Scientist: The target is the copper resistance protein CopC from Sphingomonadaceae.

Target sequence: MSEVVEFPMRKLFITSGAVALAAALAPKALLAEARLVGSMPHADTTVSNPSRIVLTFNEPINPASVRAEVFMTGAPHSSAHKGMVGDDHTHRSWFMQDHAPTKIAIVGTQMRRDGKSIMLRFRRPLVEGRYRVDWSAAGHDNRTVTGRFTFKVN

Starting minibinder: MEAFLEAYIDWLRRLLAEPNPPVVPIYEFYDDDDDDGGDVNFLFVYRRGDDAKRLIIGVAPEDAPAFRAALEELARRNPNVEIPPPPQ

The predicted pose of the binder on its target:
Amino acid sequence: MSEVVEFPMRKLFITSGAVALAAALAPKALLAEARLVGSMPHADTTVSNPSRIVLTFNEPINPASVRAEVFMTGAPHSSAHKGMVGDDHTHRSWFMQDHAPTKIAIVGTQMRRDGKSIMLRFRRPLVEGRYRVDWSAAGHDNRTVTGRFTFKVN
Amino acid sequence: MEAFLEAYIDWLRRLLAEPNPPVVPIYEFYDDDDDDGGDVNFLFVYRRGDDAKRLIIGVAPEDAPAFRAALEELARRNPNVEIPPPPQ
């Protein structure tokens, strides 16, 4: 009998099987928010000449929900050393110097066919420096999750 | 059709219902490279004044007909969605 039962038994009469089905059909994906499971560059690593950043999630992401900002937060100190008199250039001491975050323009976004990998494209490969990625996304439940990671380019 | 593609269509429908929706040209194209099994790519360009944002969605060939049909329906209902014919 598939008669419509009023609001307490909306899809709930399916619930005698649905409680067991919800446990079986509510695997980790229904009970868990979207989560970043990988990135390229990997968090806290150093890479060379990246022209793209890839974010990989545990489940498909609504492409419209993806927001990302990329900042350069530090640069090699070598430009500050150019004016220094008396430095030993054969033992050039150079290091990352923090600066005010500089936003890097993202010229395009690409969602791969699995819906889990999102690629951020830049006009040119990222220059040497320290970078921060701030991101947000929503999966199947439309709950926004946020995160950030850093990497270095040498 | 994958659920995330349906979610995108729903979002686009809501975007087009705004009081001042953007113009959204949509371009279908194929990669020459075969490593992804011949994805059908859809480029979305959201234009509002001088601002434009670009999104490419790679779609499996088995989903592409349904996705294209949904986009064509949006274009029929929304003049701001433009699906130009493929170049000659």
């Amino acid at each position: 009998m598939s008669e419509v039962v009023e609001f307490p038994m909306r899809k709930l009469f399916i619930t005698s099987g649905a409680v067991a089905l919800a446990a079986a059909l509510a695997p980790k994906a229904l009970l868990a928010e979207a989560r970043l499971v990988g990135s390229m560059p990997h968090a806290d690593t150093t890479v060379s000449n990246p022209s793209r950043i890839v974010l990989t999630f545990n489940e498909p992401i609504n492409p419209a929900s993806v927001r990302a900002e990329v900042f350069m937060t530090g640069a090699p100190h070598s430009s500050a050393h150019k004016g220094m008199v008396g430095d030993d250039h054969t033992h050039r001491s150079w290091f990352m110097q923090d600066h005010a975050p500089t936003k890097i323009a993202i010229v395009g976004t690409q969602m791969r066919r699995d819906g889990k990998s999102i690629m951020l494209r830049f006009r040119r490969p990222l220059v040497e420096g320290r970078y921060r990625v701030d991101w947000s996304a929503a999966g199947h439940d439309n709950r926004t999750v946020t995160g950030r990671f850093t990497f270095k380019v040498n | 059709m994958e659920a995330f593609l349906e979610a995108y269509i729903d979002w686009l429908r809501r975007l087009l219902a705004e009081p001042n929706p953007p113009v959204v040209p949509i371009y279908e194209f194929y990669d020459d490279d075969d490593d992804d099994g011949g994805d059908v790519n859809f480029l979305f360009v959201y234009r509002r004044g001088d601002d434009a944002k670009r999104l490419i969605i790679g779609v499996a060939p088995e989903d592409a007909p349904a996705f294209r049909a949904a986009l064509e329906e949006l274009a029929r209902r929304n003049p701001n969605v433009e699906i130009p014919p493929p170049p000659q």

All structures and outcomes here are computed predictions, not measurements.

What happens when the binder's Pro84 is changed to Lys?

Colleague: Predicted affinity rises, and this variant becomes the running best. Position 84 lies in a loop, and neither proline nor lysine makes lasting contact with the target, so the interface doesn't explain the gain.

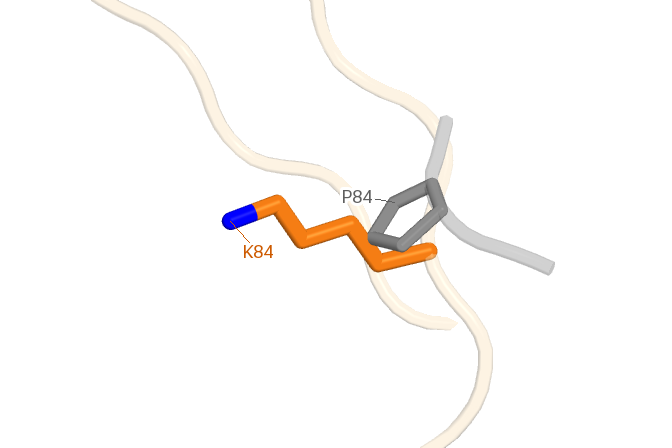
Pro84 to Lys, with no target residue near enough to draw; close-ups show old side chains in gray, new ones in orange and target residues in blue. Throughout, dashed lines are the polar contacts of just the one model drawn; a bond that most other predictions lack is treated as absent in the text.

Scientist: What about Ala7 to Leu together with Arg54 to Val?

Colleague: That is expected to be a much weaker binder, with no reliable placement on the target. In the running best, Ala7 in the first helix grazes the target's Asn62, and Arg54 in the third strand forms a backbone hydrogen bond with the target's Thr109. Leucine might crowd the helix contact, or the arginine side chain might be missed, but the effects can't be separated.

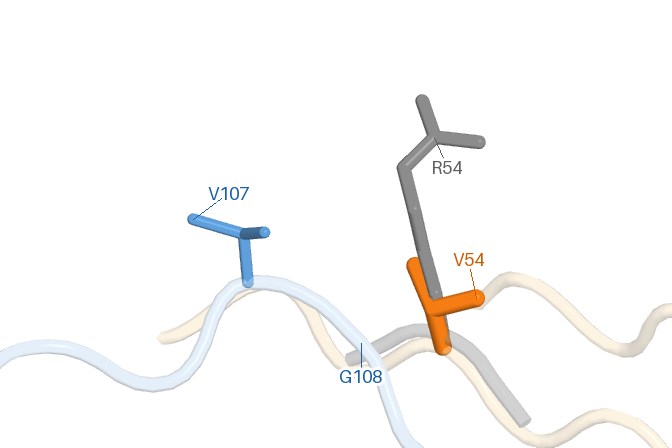
Arg54 to Val, overlaid on the earlier design's pose, with target Val107 and Gly108.

Scientist: And Tyr8 to Arg, also in the first helix?

Colleague: Predicted affinity falls sharply, and the binding arrangement becomes uncertain. The tyrosine rests against the target's Pro63 and Ala64. That small nonpolar patch probably suits an aromatic ring better than a flexible, charged side chain.

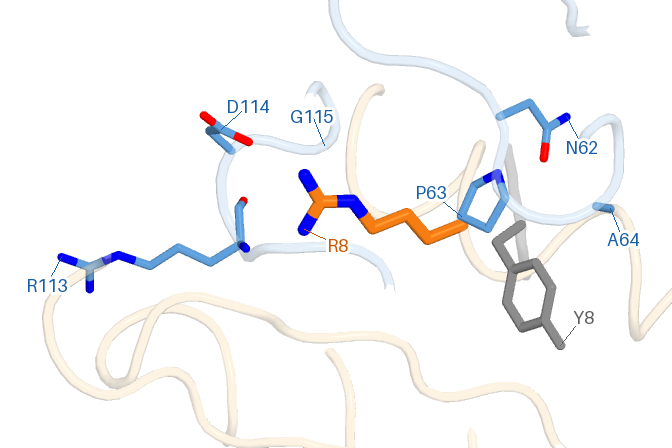
Tyr8 to Arg, overlaid on the earlier pose, near target Asn62, Pro63, Ala64 and Arg113.

Scientist: How does Arg54 to Lys fare?

Colleague: It is expected to be a weaker binder. Lysine keeps both the positive charge and the backbone hydrogen bond to the target's Thr109, so the contacts offer no clear reason for the drop.

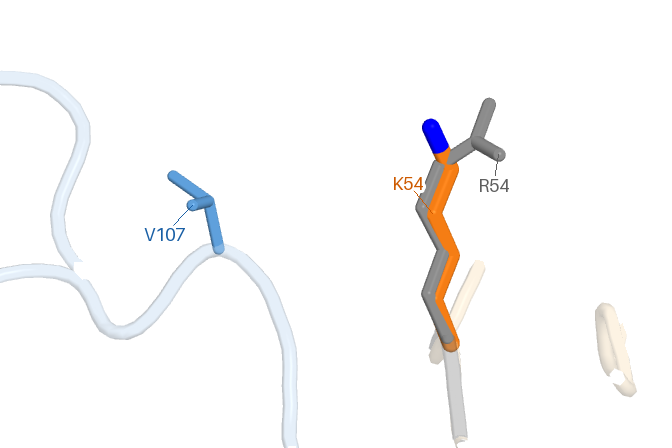
Arg54 to Lys beside target Val107, with the old binder overlaid on the new pose.

Scientist: What does Leu55 to Ile do, next along the strand?

Colleague: It brings a large fall in predicted affinity. Leucine lies against the target's Thr109, whereas isoleucine meets Pro63 and Ala64 instead. The binder shifts, and its Phe4 picks up contact with the target's Arg113. Isoleucine is the same size as leucine but branches nearer the backbone, so shape appears to matter here as well as hydrophobicity.

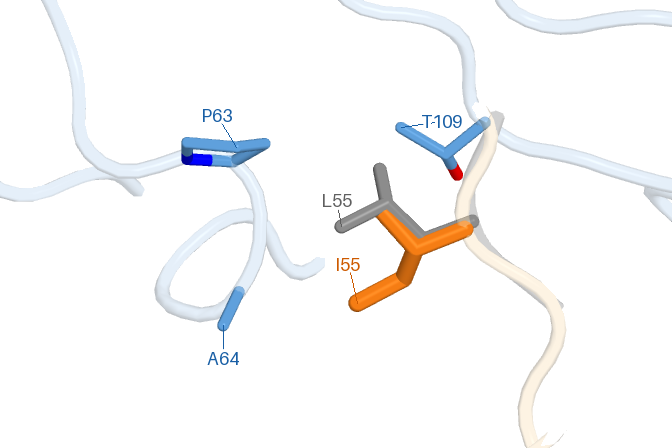
Leu55 to Ile with target Pro63, Ala64 and Thr109, the old binder overlaid on the new pose.

Scientist: Suppose we combine Phe4 to Val with Tyr8 to Met.

Colleague: The variant is expected to bind far more weakly, and no convincing complex emerges. Phe4 normally nestles among the target's Pro60, Pro63, Met111, Asp114 and Gly115, while Tyr8 covers Pro63 and Ala64. The replacements are nonpolar but smaller, so they may leave that surface poorly filled. Neither mutation can be blamed individually.

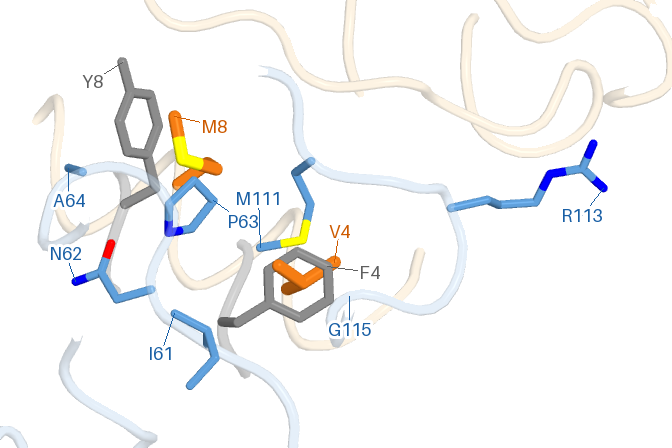
Phe4 to Val and Tyr8 to Met, near target residues including Pro63, Ala64, Met111 and Gly115.

Scientist: What comes of Trp11 to His with Ile57 to Arg?

Colleague: Predicted affinity drops steeply, leaving no trustworthy docked position. In the running best, the helix's Trp11 touches the target's Ala64 and the strand's Ile57 touches Pro63. Both mutations bring polar groups to a nonpolar patch, a plausible cause, though this variant can't apportion the loss.

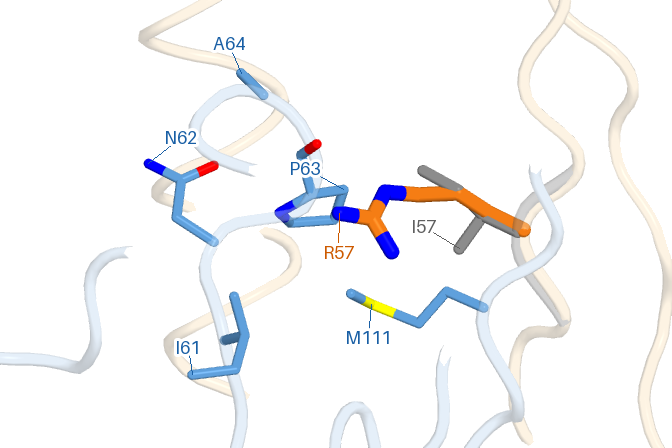
Ile57 to Arg, overlaid on the earlier pose, near target Pro63, Ala64 and Met111.

Scientist: And Ile56 to Val?

Colleague: Predicted affinity is about the same, so the running best keeps isoleucine. Valine preserves the backbone hydrogen bonds to the target's Thr109 and Met111 and still leans on Gln110. Both residues are beta-branched and suit a strand, and the extra carbon seems to add little.

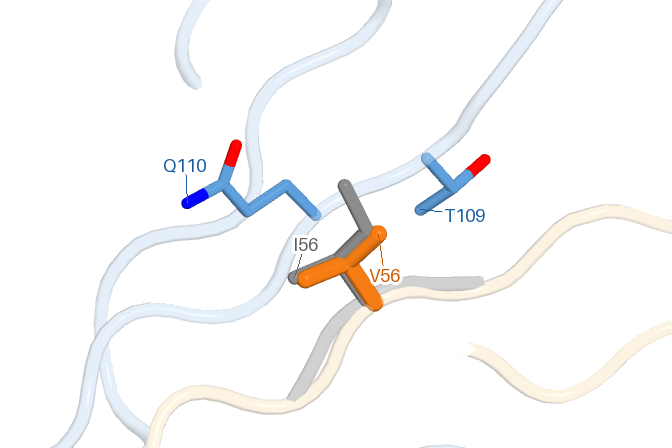
Ile56 to Val beside target Thr109 and Gln110.

Scientist: Back at position 54, what about Arg54 to Gln?

Colleague: This is expected to be a much weaker binder, although the backbone bond to the target's Thr109 survives. Neutral glutamine costs more than lysine does, which suggests that positive charge helps here, but no specific contact accounts for it.

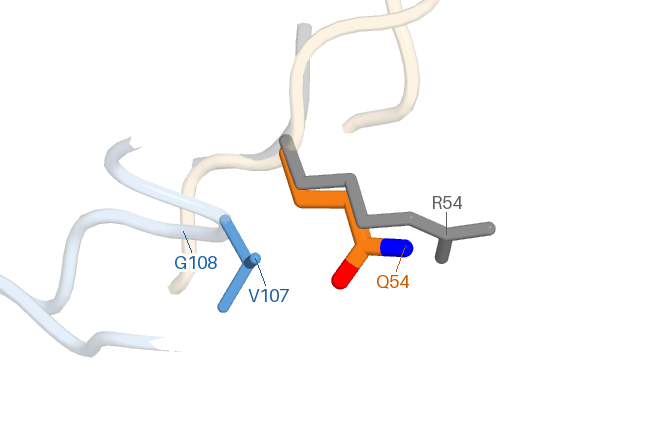
Arg54 to Gln near target Val107 and Gly108, with the old binder overlaid on the new pose.

Scientist: What follows from Ala60 to Leu, in the loop after that strand?

Colleague: Predicted affinity falls. Alanine only brushes the target's Arg113, while leucine presses against it. More contact isn't necessarily beneficial: the bulkier side chain may hinder the arginine or sit awkwardly in the loop.

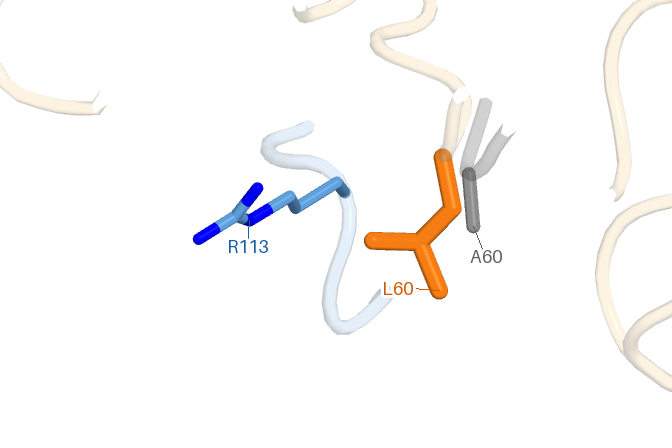
Ala60 to Leu beside target Arg113.

Scientist: How about Phe4 to Tyr?

Colleague: It is expected to be a stronger binder and becomes the running best, retaining Lys84. The ring stays against the target's Met111 and Gly115, trades its contacts with Pro60, Pro63 and Asp114 for Arg113, and forms a hydrogen bond to the Arg113 backbone. The binder's Ala7 also settles against the target's Asn62. The likely advantage is that tyrosine keeps an aromatic ring while adding a hydroxyl that finds a partner.

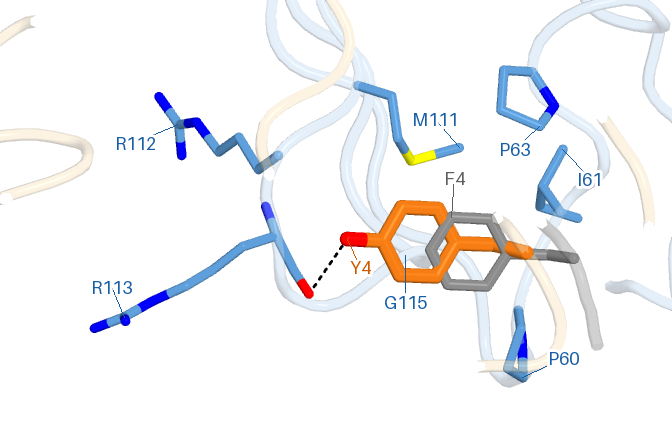
Phe4 to Tyr among target residues including Pro63, Met111, Arg113 and Gly115.

Scientist: What does Ile57 to Arg do by itself?

Colleague: Predicted affinity plunges, and the binder has no dependable position. Isoleucine supplies nonpolar contact with the target's Pro63, where a long, charged side chain is probably hard to accommodate. This mutation could therefore explain the earlier paired result, leaving the effect of Trp11 to His unknown.

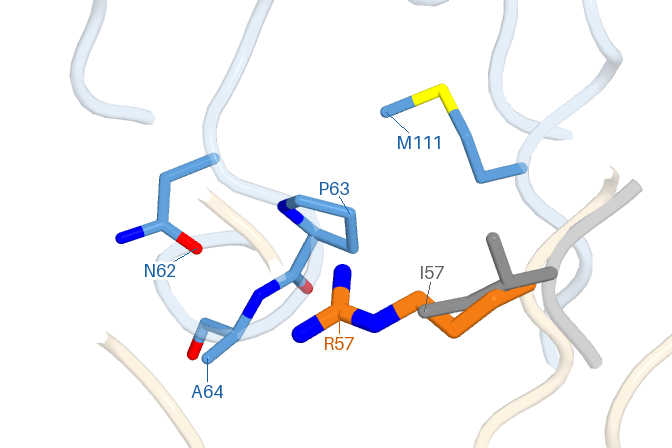
Ile57 to Arg, overlaid on the earlier pose, with target Asn62, Pro63, Ala64 and Met111.

Scientist: And Leu55 to Ala combined with Val59 to Glu?

Colleague: A far weaker binder is predicted, again without a well-defined complex. In the running best, Leu55 contacts the target's Pro63 and Thr109, and Val59 just reaches Arg113. Alanine may leave a gap, and glutamate is less suited to a strand than valine, so either could contribute.

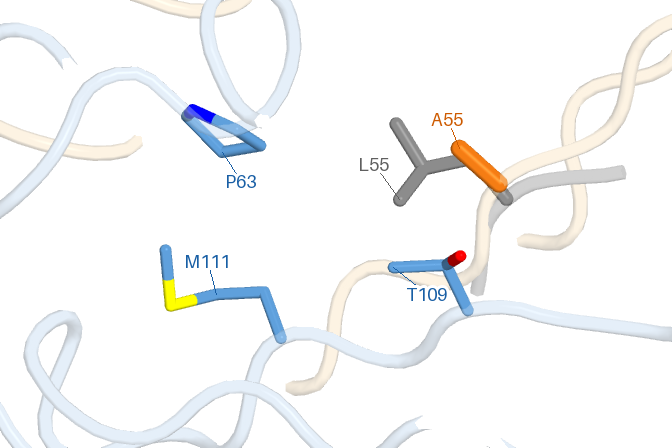
Leu55 to Ala, overlaid on the earlier pose, with target Pro63, Thr109 and Met111.

Scientist: The binder's Lys53 sits near the target's Arg67, another positive charge. What happens with Lys53 to Leu?

Colleague: Predicted affinity falls a long way. The binder moves, and leucine lies against the target's Glu6. The binder's Tyr4 exchanges the target's Arg113 for Pro60 and Asp114, and Ala7 loses its contact with Asn62. Any relief from repulsion seems to be outweighed by this rearrangement.

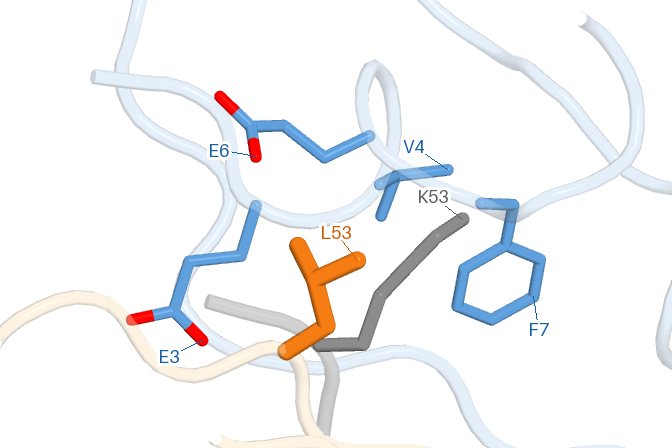
Lys53 to Leu near target Glu3, Val4, Glu6 and Phe7, with the old binder overlaid on the new pose.

Scientist: What about Lys53 to Arg along with Gly58 to Ser?

Colleague: Predicted affinity rises, and both mutations join the running best. Arg53 still faces a like charge, but now rests against the target's Arg67; arginines can stack their flat ends despite repulsion. Ser58 keeps glycine's backbone bond to the target's Met111, adds a hydrogen bond to Gln110 and touches Arg112. Either or both could supply the gain.

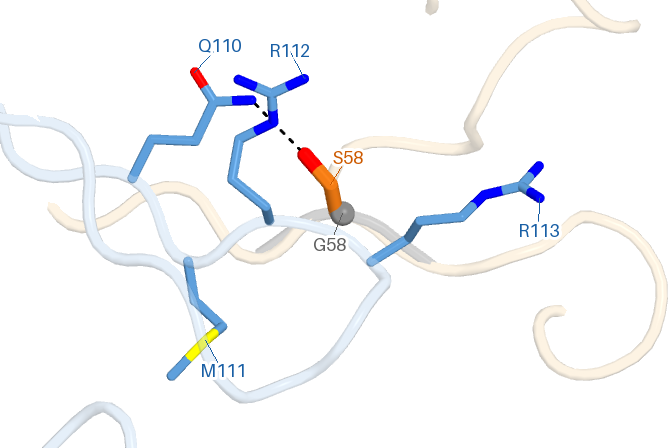
Gly58 to Ser with target Gln110, Met111, Arg112 and Arg113.

Scientist: How do Val59 to Ser and Ala60 to Ser fare together?

Colleague: Predicted affinity is essentially unchanged, and neither is carried forward. Position 59 skims the target's Arg113 before and after, while position 60, which now rests against that arginine as alanine, touches it only lightly as serine. This edge of the interface appears to tolerate small polar residues.

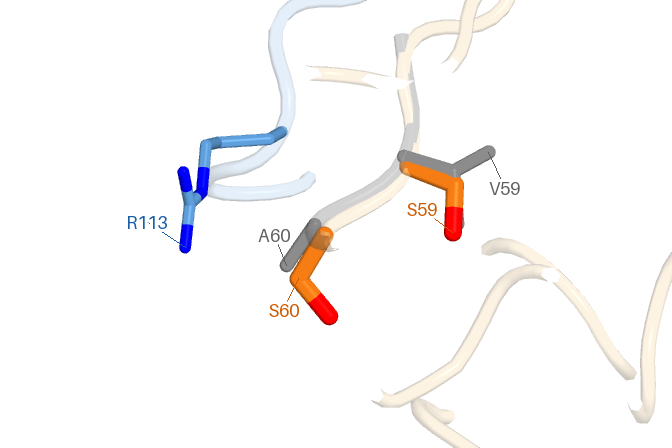
Val59 to Ser and Ala60 to Ser beside target Arg113.

Scientist: And Arg54 to Lys in the present running best?

Colleague: Predicted affinity holds about level, so arginine stays. The backbone bond to the target's Thr109 is again preserved. Since the same mutation is unfavorable in the earlier design, its cost may depend on the rest of the binder, though the contacts here don't show why.

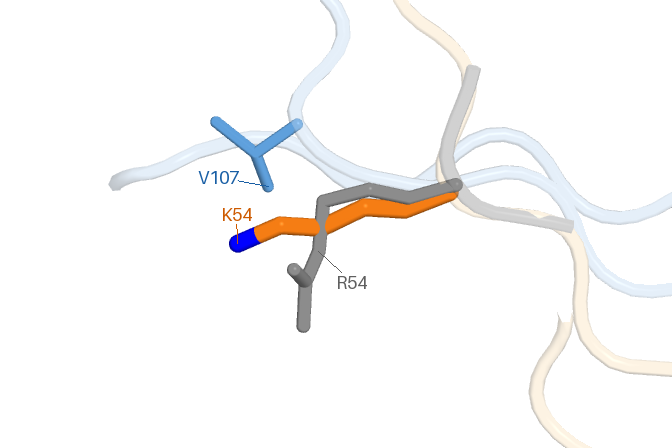
Arg54 to Lys beside target Val107.

Scientist: Which design is best overall?

Colleague: The one carrying Phe4 to Tyr, Lys53 to Arg, Gly58 to Ser and Pro84 to Lys. It is expected to be a much stronger binder than the starting design, and its interface is predicted with confidence.

Final sequence: MEAYLEAYIDWLRRLLAEPNPPVVPIYEFYDDDDDDGGDVNFLFVYRRGDDARRLIISVAPEDAPAFRAALEELARRNPNVEIKPPPQ

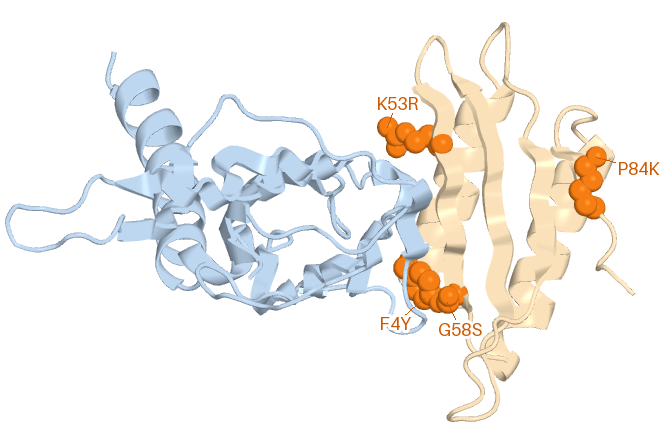
The whole final complex, with the target in pale blue, the binder in pale orange and side chains that differ from the start as orange spheres.

Scientist: So what does this target want from a binder?

Colleague: The predictions favor a strand that pairs with the target's Thr109 to Met111 through the backbones of binder positions 54, 56 and 58. Position 54 does best with a positive side chain, and 56 accepts isoleucine or valine. Serine at 58 and arginine at 53 add side-chain contacts, though they are supported only as a pair.

They also favor nonpolar cover for the target's Pro63 and Ala64, supplied by the binder's Leu55, Ile57, Tyr8 and Trp11. Tyrosine at position 4 combines ring contact with a hydrogen bond to the backbone of the target's Arg113, whose side chain forms a salt bridge with the binder's Asp39. Position 60 beside it is best kept small.

The changes to avoid, by these predictions, are arginine at binder position 8 or 57, isoleucine at 55, glutamine at 54, leucine at 53 or 60, and removing the rings at 4 and 8 together.